# Nanobody mutations at the interface with RsfS

The target is the ribosomal silencing factor RsfS from Ichthyocystis.

Target sequence: MDDLLHQLIINTLETHKAQDVVFLDTSSFSTIFDSMIVASVGNPRHVQALGRYLVEALRKDKYQIVGVEGEGDGNWILIDAGVTIIHIMLTEVREYYAIEELWNKSPGSSRK

Starting nanobody, numbered sequentially along the chain: EVQLVESGGGLVQAGGSLRLSCVASGIDDKYQILAWYRQPPGNERDWVATILMSVPFYADSVKGRFTVSRDNAKNTLYLQMNSLEPEDTATYYCWDYRADIWGQGTLVTVSS

Backbone model:
């Protein structure tokens, strides 16, 4: 079902030179979204440009965009596409926050 | 050092409302990832809500009844709980993802 959306997102990110694109299945957390996609790039202008390209691609294919956050900083853009959350981050910001581990740090995740 | 202090818990009748607060000290970071968890009596901690930047995420069990929000100027996370049910009875905890620190909890009891 979501394969077309995920493919559009991943292809757009890769076409515009994002690095280390990672897909995370988040459906096991009883959440309102099913997945997260995380990508990194090397400079703030590239973060901002990639955010714009992805928003344009989602709109062109008529996907919902619930919200966009962080556009002005060039450090970390979050795009809420409803069932999928996309994170575009500077490489060093991604390493520092390590959000790919976010759902693994819920109760019962510490050192088990 | 990061410290989290929850408040606002108490006894409330079913159908009522409460607003919980979590004051975070030691961090001034707009990317601070904060969450609410709850532990019903005799049960494990369950995820309730997370705020990432200004984007809220909710467990299905509280969606539409609870609202998480954040006042960055006060470093305070809020949980507005409406239409409370006896099953919402729990100790509510605030959690900082990066610091991996929990508050002491605030007890909410919902009576029928």
């Amino acid at each position: 079902m979501d394969d077309l959306l995920h493919q559009l997102i991943i292809n757009t990110l890769e076409t515009h030179k994002a690095q280390d694109v990672v897909f995370l299945d988040t459906s096991s957390f009883s959440t309102i979204f099913d997945s997260m996609i995380v990508a990194s790039v090397g400079n703030p202008r590239h973060v901002q440009a990639l955010g714009r390209y992805l928003v344009e691609a989602l709109r062109k294919d008529k996907y919902q965009i619930v919200g966009v956050e962080g556009e002005g900083d060039g450090n970390w853009i979050l795009i809420d596409a409803g069932v999928t959350i996309i994170h575009i981050m500077l490489t060093e910001v991604r390493e520092y926050y390590a959000i790919e581990e976010l759902w693994n740090k819920s109760p019962g995740s510490s050192r088990k | 050092e990061v410290q989290l202090v929850e408040s606002g818990g108490g006894l409330v009748q079913a159908g009522g409302s409460l607003r919980l607060s979590c004051v975070a000290s030691g961090i001034d970071d707009k990317y601070q990832i904060l969450a609410w968890y709850r532990q019903p009596p005799g049960n494990e901690r369950d995820w309730v809500a997370t705020i990432l930047m200004s984007v809220p995420f909710y467990a299905d069990s509280v969606k539409g009844r609870f609202t998480v929000s954040r006042d960055n100027a006060k470093n305070t996370l809020y949980l507005q709980m409406n239409s409370l049910e006896p099953e919402d009875t729990a100790t509510y905890y605030c959690w900082d993802y990066r610091a991996d620190i929990w508050g002491q909890g605030t007890l909410v009891t919902v009576s029928s």

All structures and changes in binding described here are computed predictions, and none has been confirmed by measurement.

## Binder Tyr97 and the neighboring loops

According to the structural model, mutating binder Leu52 to Tyr and Tyr97 to Pro greatly decreases binding. In the parent, here the starting design, Leu52 in CDR2 rests on target Trp76 and Leu78. Binder Tyr97 in CDR3 lies against target Glu101 and Leu102 and hydrogen bonds to the target backbone. The candidate cannot be placed reliably. Proline may distort CDR3, or tyrosine may crowd position 52.

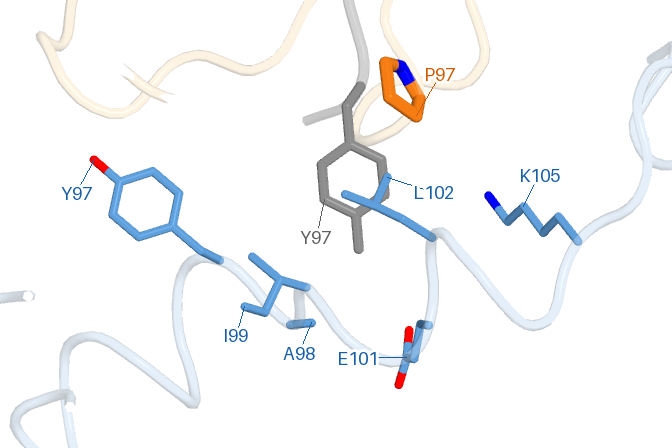
Binder Tyr97 to Pro near target Glu101 and Leu102, with the old side chain gray, the new one orange and target residues blue. These views use one predicted model apiece and draw its polar contacts as dashes; the description keeps to bonds found in a majority of the models.

The variant with binder Asp29 to Glu and Tyr97 to Leu is predicted to bind worse. In CDR1, Glu29 moves its hydrogen bond from target Tyr97 to target Tyr96. Binder Leu97 touches target Ile99, Glu101 and Leu102, but has no hydroxyl to reach the backbone of target Tyr97, Ala98 and Leu102. That loss is a plausible cause, though neither mutation is isolated.

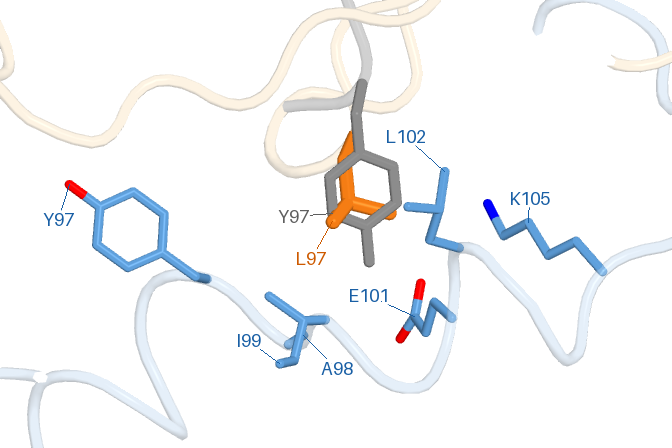
Binder Tyr97 to Leu beside target Ala98, Ile99, Glu101 and Leu102.

Changing binder Tyr31 to Phe and Leu52 to Lys seems to diminish predicted affinity sharply, and no dependable complex emerges. In the parent, Tyr31 in CDR1 hydrogen bonds to target Asp73 and leans on target Trp76 and Tyr97. Phenylalanine cannot make that bond, while lysine brings a charge to the nonpolar patch at target Trp76 and Leu78. Both changes could contribute.

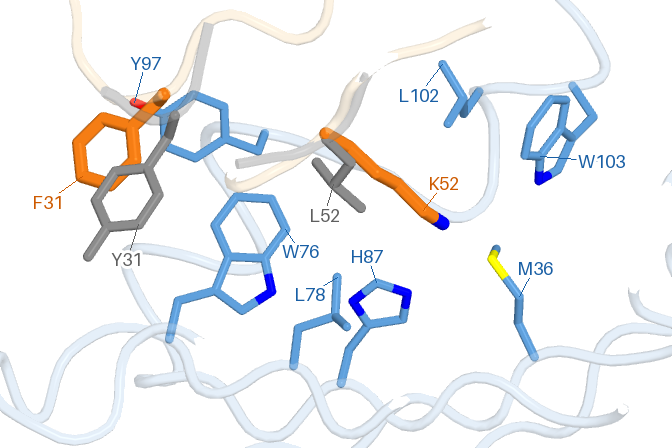
Binder Leu52 to Lys and Tyr31 to Phe, laid onto the parent's pose near target Trp76, Leu78 and Tyr97.

The modeled complex suggests that binder Tyr31 to Phe with Tyr97 to Phe loosens binding relative to the parent. Both rings stay in contact, Phe31 with target Asn75, Trp76 and Tyr97, and Phe97 with target Glu101, Leu102 and Lys105. Their hydrogen bonds to target Asp73 and the target backbone disappear. Since only hydroxyls are removed, at least one of them appears to matter.

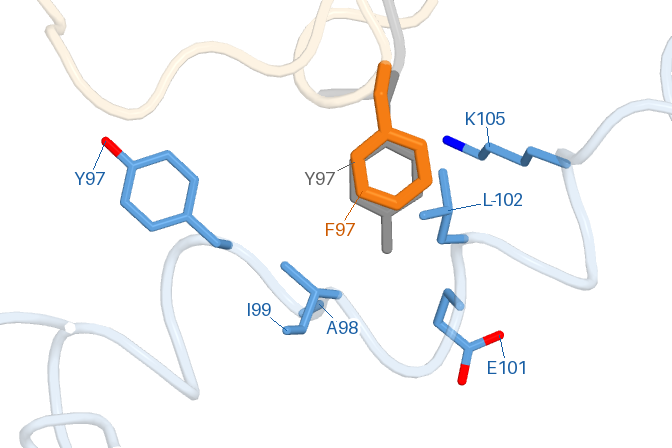
Binder Tyr97 to Phe beside target Glu101, Leu102 and Lys105.

## CDR2 and its surroundings

If binder Ser54 to His with Tyr58 to Phe is tested, it should come out about level with the parent. His54 lies against target Glu69 in place of serine's hydrogen bond. Position 58 only grazes the target loop around Ser30 and Thr31 with either ring. These CDR2 changes may be minor or may offset each other, and the parent is retained.

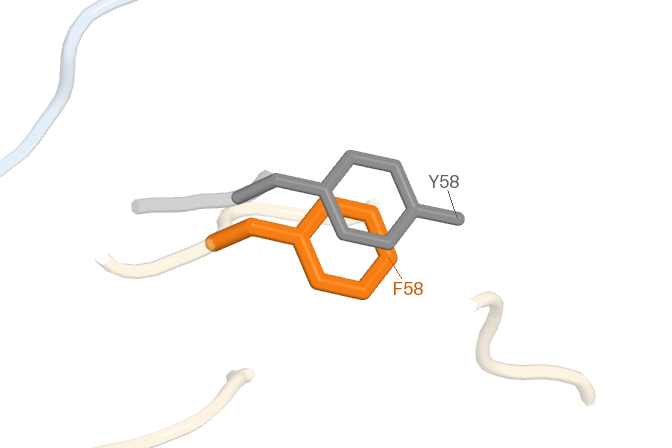
Binder Tyr58 to Phe, with no target residue near enough to draw.

Here binder Met53 to Arg is examined, and predicted binding is enhanced by it. Methionine sits against target Glu69, Trp76 and Leu78. Arginine keeps the nonpolar contacts with Trp76 and Leu78, and adds a salt bridge to Glu69 and a hydrogen bond to the Trp76 backbone. A long chain with a positive tip likely suits a hydrophobic patch bordered by an acid. This candidate becomes the parent.

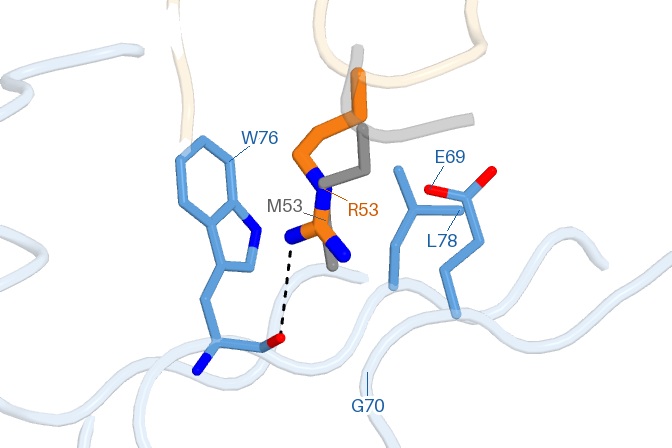
Binder Met53 to Arg among target Glu69, Gly70, Trp76 and Leu78.

According to the structural model, binder Asp29 to Met with Tyr31 to Arg decreases binding. Asp29 had hydrogen bonded to target Tyr96, and Tyr31 had engaged target Asp73, Asn75, Trp76 and Tyr97. Neither replacement keeps a lasting contact, and binder Lys30 loses its salt bridge to target Asp73. CDR1 appears to disengage despite the extra positive charge.

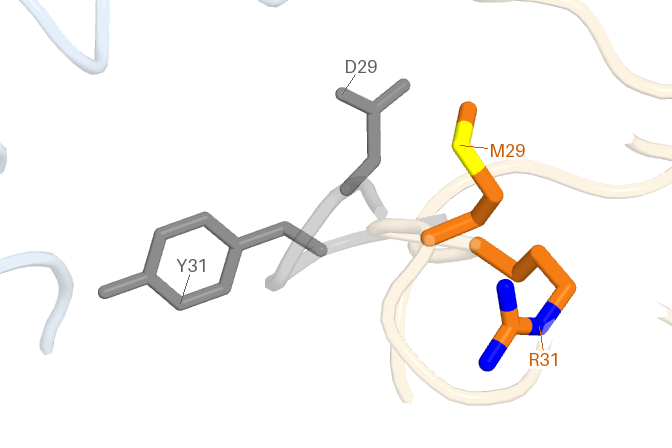
Binder Tyr31 to Arg and Asp29 to Met, with the old binder laid onto the new pose and no target residue near enough to draw.

The variant with binder Pro56 to Thr and Tyr58 to Asp is predicted to bind better. Thr56, like proline, only skims the target near Phe33. Asp58 keeps the main-chain hydrogen bond that Tyr58 makes with target Phe29, and binder framework Trp47 regains contact with target Trp103. The contacts do not clearly explain the gain, although removing proline might let CDR2 settle differently. Both mutations are carried forward.

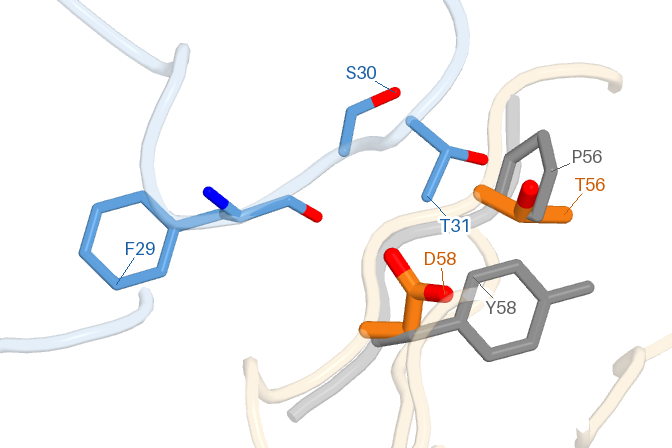
Binder Tyr58 to Asp and Pro56 to Thr near target Phe29, Ser30 and Thr31.

Mutating binder Ile33 to Asp and Val55 to Ala seems to diminish predicted affinity greatly. Val55 touches target Phe33, Leu78 and Ile85, whereas alanine reaches only Leu78. In CDR1, Asp33 puts a charge against target Trp76 where isoleucine made only faint contacts nearby. The binder shifts, and its Arg53 pairs with target Asp73 instead of Glu69. An underfilled hydrophobic patch and a poorly placed acid are both plausible causes.

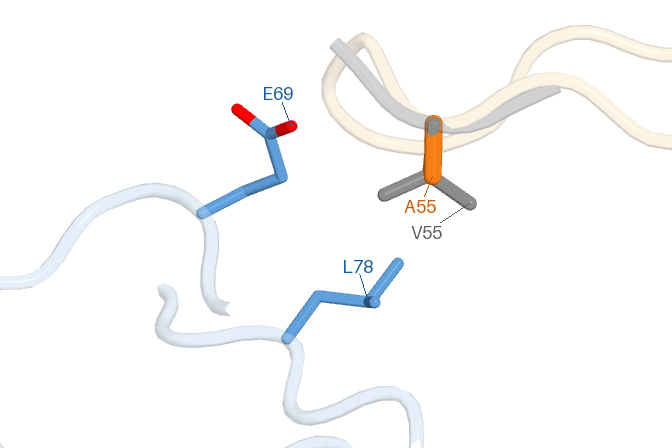
Binder Val55 to Ala near target Glu69 and Leu78, with the old binder laid onto the new pose.

## CDR3 position 98 and the middle of CDR2

The modeled complex suggests that binder Arg98 to Tyr loosens binding relative to the parent. Arginine hydrogen bonds to the backbone of target Tyr96 and lies along target Tyr96 and Tyr97, though close to the like charge of target Lys105. Tyrosine removes that charge but keeps only the contact with Tyr96. The lost interactions apparently outweigh any relief from repulsion.

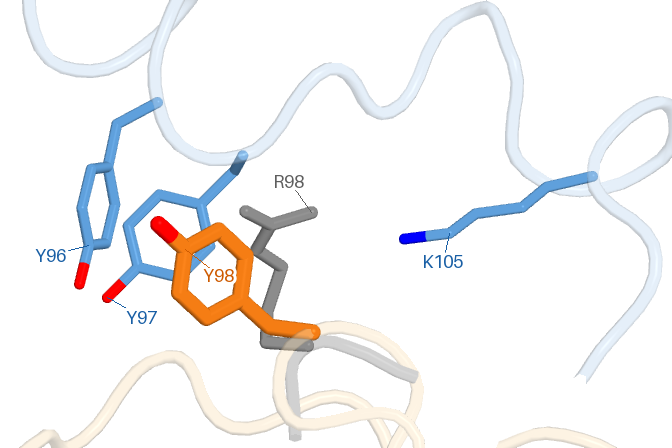
Binder Arg98 to Tyr beside target Tyr96, Tyr97 and Lys105.

If binder Ser54 to Lys with Thr56 to Trp is tested, it should come out behind the parent. Lys54 touches target Glu69, but a hydrogen bond involving the backbone replaces serine's, and no salt bridge forms. Trp56 merely brushes target Ile32. Binder Phe57 loses target Phe29 and Met36, and binder Trp47 loses target Trp103, so the added bulk may disturb neighboring packing.

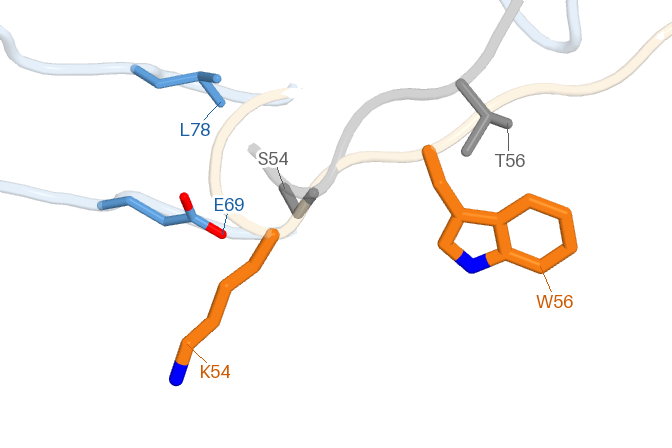
Binder Ser54 to Lys and Thr56 to Trp, with target Glu69 and Leu78.

Here binder Val55 to Leu and Arg98 to Gln are examined together, and predicted binding is enhanced. Leu55 meets the same target Phe33, Leu78 and Ile85 as valine and may fill the space more fully. Gln98 preserves the hydrogen bond to the target Tyr96 backbone and the contacts with target Tyr96 and Tyr97, without a positive charge near target Lys105. Either could account for the gain, and both enter the parent.

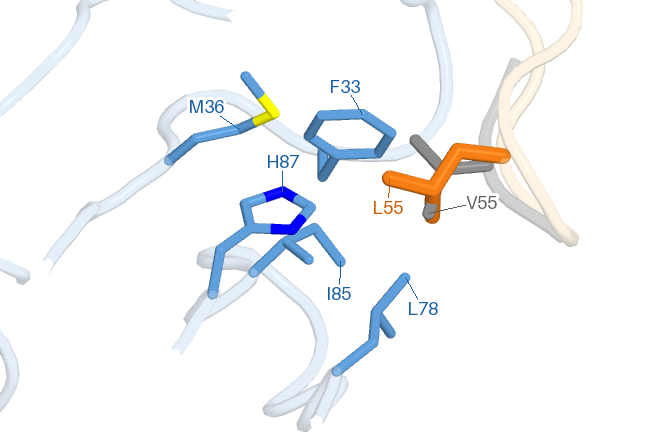
Binder Val55 to Leu among target Phe33, Met36, Leu78, Ile85 and His87.

## Around target Tyr96 and Tyr97

According to the structural model, binder Asp29 to Gln leaves binding essentially unaffected. Aspartate touches and hydrogen bonds to target Tyr97, while glutamine bonds to target Tyr96 instead. One polar contact seems to substitute for another, so the negative charge looks dispensable. The parent keeps Asp29.

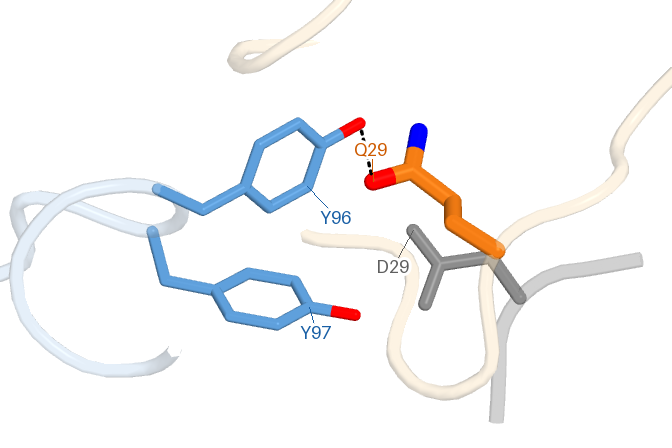
Binder Asp29 to Gln beside target Tyr96 and Tyr97.

The binder Ala99 to Glu variant is expected to bind about as well as the parent. This CDR3 alanine has no persistent partner on the target, and glutamate only just reaches target Tyr96. The position appears too peripheral for the change to matter, and it is not adopted.

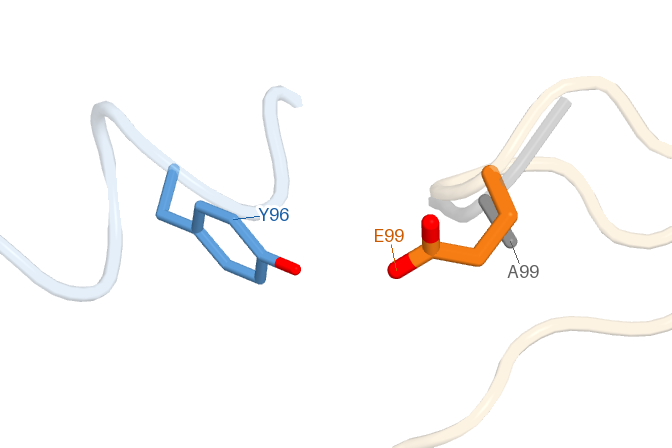
Binder Ala99 to Glu near target Tyr96.

Combining binder Asp28 to Thr with Asp29 to Gln seems to leave predicted affinity intact. Position 28 stays clear of the target in both forms. Gln29 rests against target Tyr96 and Tyr97 without aspartate's hydrogen bond, while binder Lys30 gains a backbone hydrogen bond with target Tyr97. This stretch of CDR1 seems to accept several polar arrangements, and the parent stands.

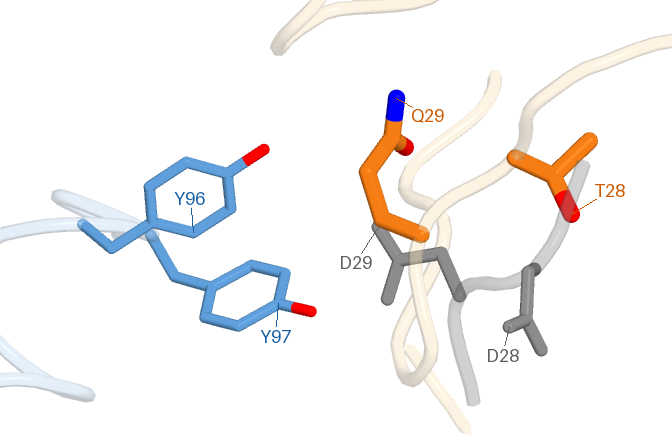
Binder Asp29 to Gln and Asp28 to Thr near target Tyr96 and Tyr97.

## Binder positions 31, 55 and 57

The modeled complex suggests that binder Tyr31 to Trp with Leu55 to Asn loosens binding severely. Trp31 still lies against target Asn75, Trp76 and Tyr97, but touches target Asp73 without hydrogen bonding to it. Asn55 gives up target Phe33 and Ile85 and scarcely reaches Leu78, which binder Arg53 also loses. A polar amide probably suits this hydrophobic patch poorly, though its share of the loss is unknown.

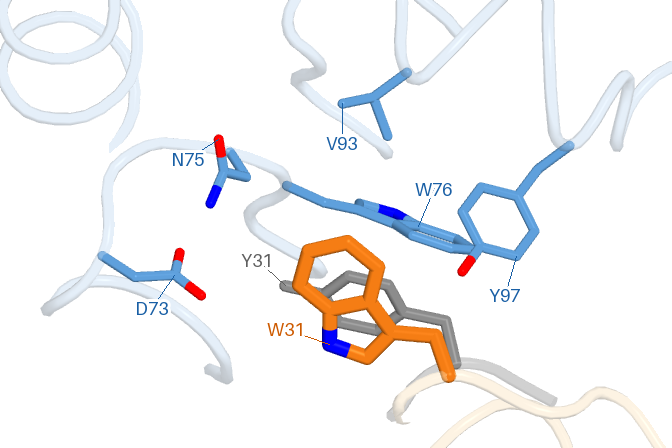
Binder Tyr31 to Trp among target Asp73, Asn75, Trp76 and Tyr97.

If binder Phe57 to Met with Gln98 to Asp is tested, it should come out far behind the parent. Phe57 in CDR2 nestles among target Phe29, Phe33, Met36 and Trp103, and methionine keeps only Phe33 and Trp103. Asp98 still touches target Tyr97 but cannot donate a side-chain hydrogen bond to the target Tyr96 backbone. Binder Trp47, Leu52 and Arg53 also lose nonpolar contacts, suggesting a broadly weakened fit.

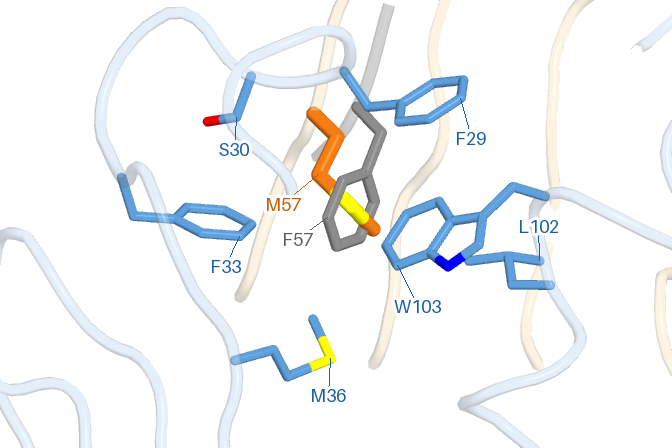
Binder Phe57 to Met among target Phe29, Phe33, Met36 and Trp103.

Here binder Tyr31 to Met is examined alone, and predicted binding is diminished by it. Methionine holds none of tyrosine's contacts with target Asp73, Asn75, Trp76 and Tyr97. Binder Gln32 moves against the two aromatic residues, but binder Asp29 loses target Tyr97, and binder Lys30 loses its salt bridge. Tyr31 thus appears to position its neighbors as well as make its own contacts.

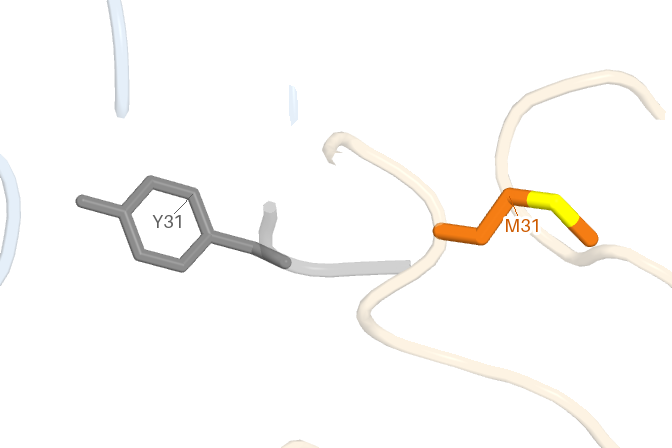
Binder Tyr31 to Met, with the old binder laid onto the new pose and no target residue near enough to draw.

According to the structural model, binder Tyr31 to Asn with Phe57 to Met decreases binding. Asn31 touches target Trp76 and Tyr97 but no longer bonds to Asp73, perhaps because it is too short. Met57 again misses target Phe29 and Met36, and binder Asp58 loses its main-chain bond to target Phe29. Either missing ring could contribute, and the parent is kept.

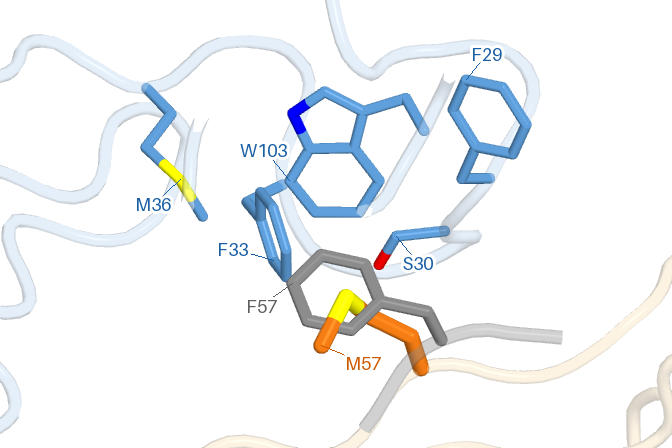
Binder Phe57 to Met near target Phe29, Ser30, Phe33, Met36 and Trp103.

## The whole interface

The best design carries Met53 to Arg, Val55 to Leu, Pro56 to Thr, Tyr58 to Asp and Arg98 to Gln. It is predicted to bind far better than the starting nanobody, with a confidently modeled interface.

Final sequence: EVQLVESGGGLVQAGGSLRLSCVASGIDDKYQILAWYRQPPGNERDWVATILRSLTFDADSVKGRFTVSRDNAKNTLYLQMNSLEPEDTATYYCWDYQADIWGQGTLVTVSS

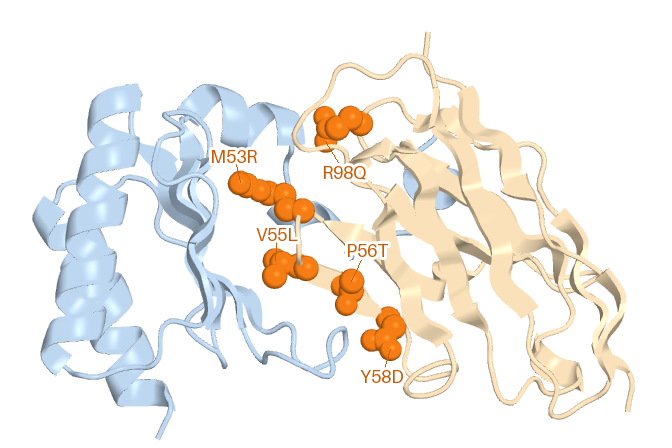
The final complex, with the target pale blue, the binder pale orange and side chains that differ from the start as orange spheres.

The predictions favor a CDR2 that covers the target's hydrophobic surface. That means leucine at binder position 52 against target Trp76 and Ile99, leucine at 55 against target Phe33, Leu78 and Ile85, and phenylalanine at 57 among target Phe29, Phe33, Met36 and Trp103. Binder Arg53 has the clearest support, joining nonpolar contact to a salt bridge with target Glu69. Binder Thr56 and Asp58 are favored as a pair, for reasons that remain unclear.

In the other loops, the predictions favor side chains that both pack and donate hydrogen bonds: binder Tyr31 toward target Asp73, with binder Lys30 alongside, and binder Tyr97 and Gln98 toward the target backbone at Ala98 and Tyr96. They tolerate threonine at binder position 28, glutamine at 29 and glutamate at 99.

The predictions argue against replacing binder Tyr31 or Tyr97, putting tyrosine or aspartate at 98, or making 55 small or polar. They also disfavor lysine or tyrosine at 52, aspartate at 33, methionine at 57, and lysine at 54 together with tryptophan at 56. Apart from Tyr31 to Met and Arg98 to Tyr, these cautions rest on paired mutations and are less certain.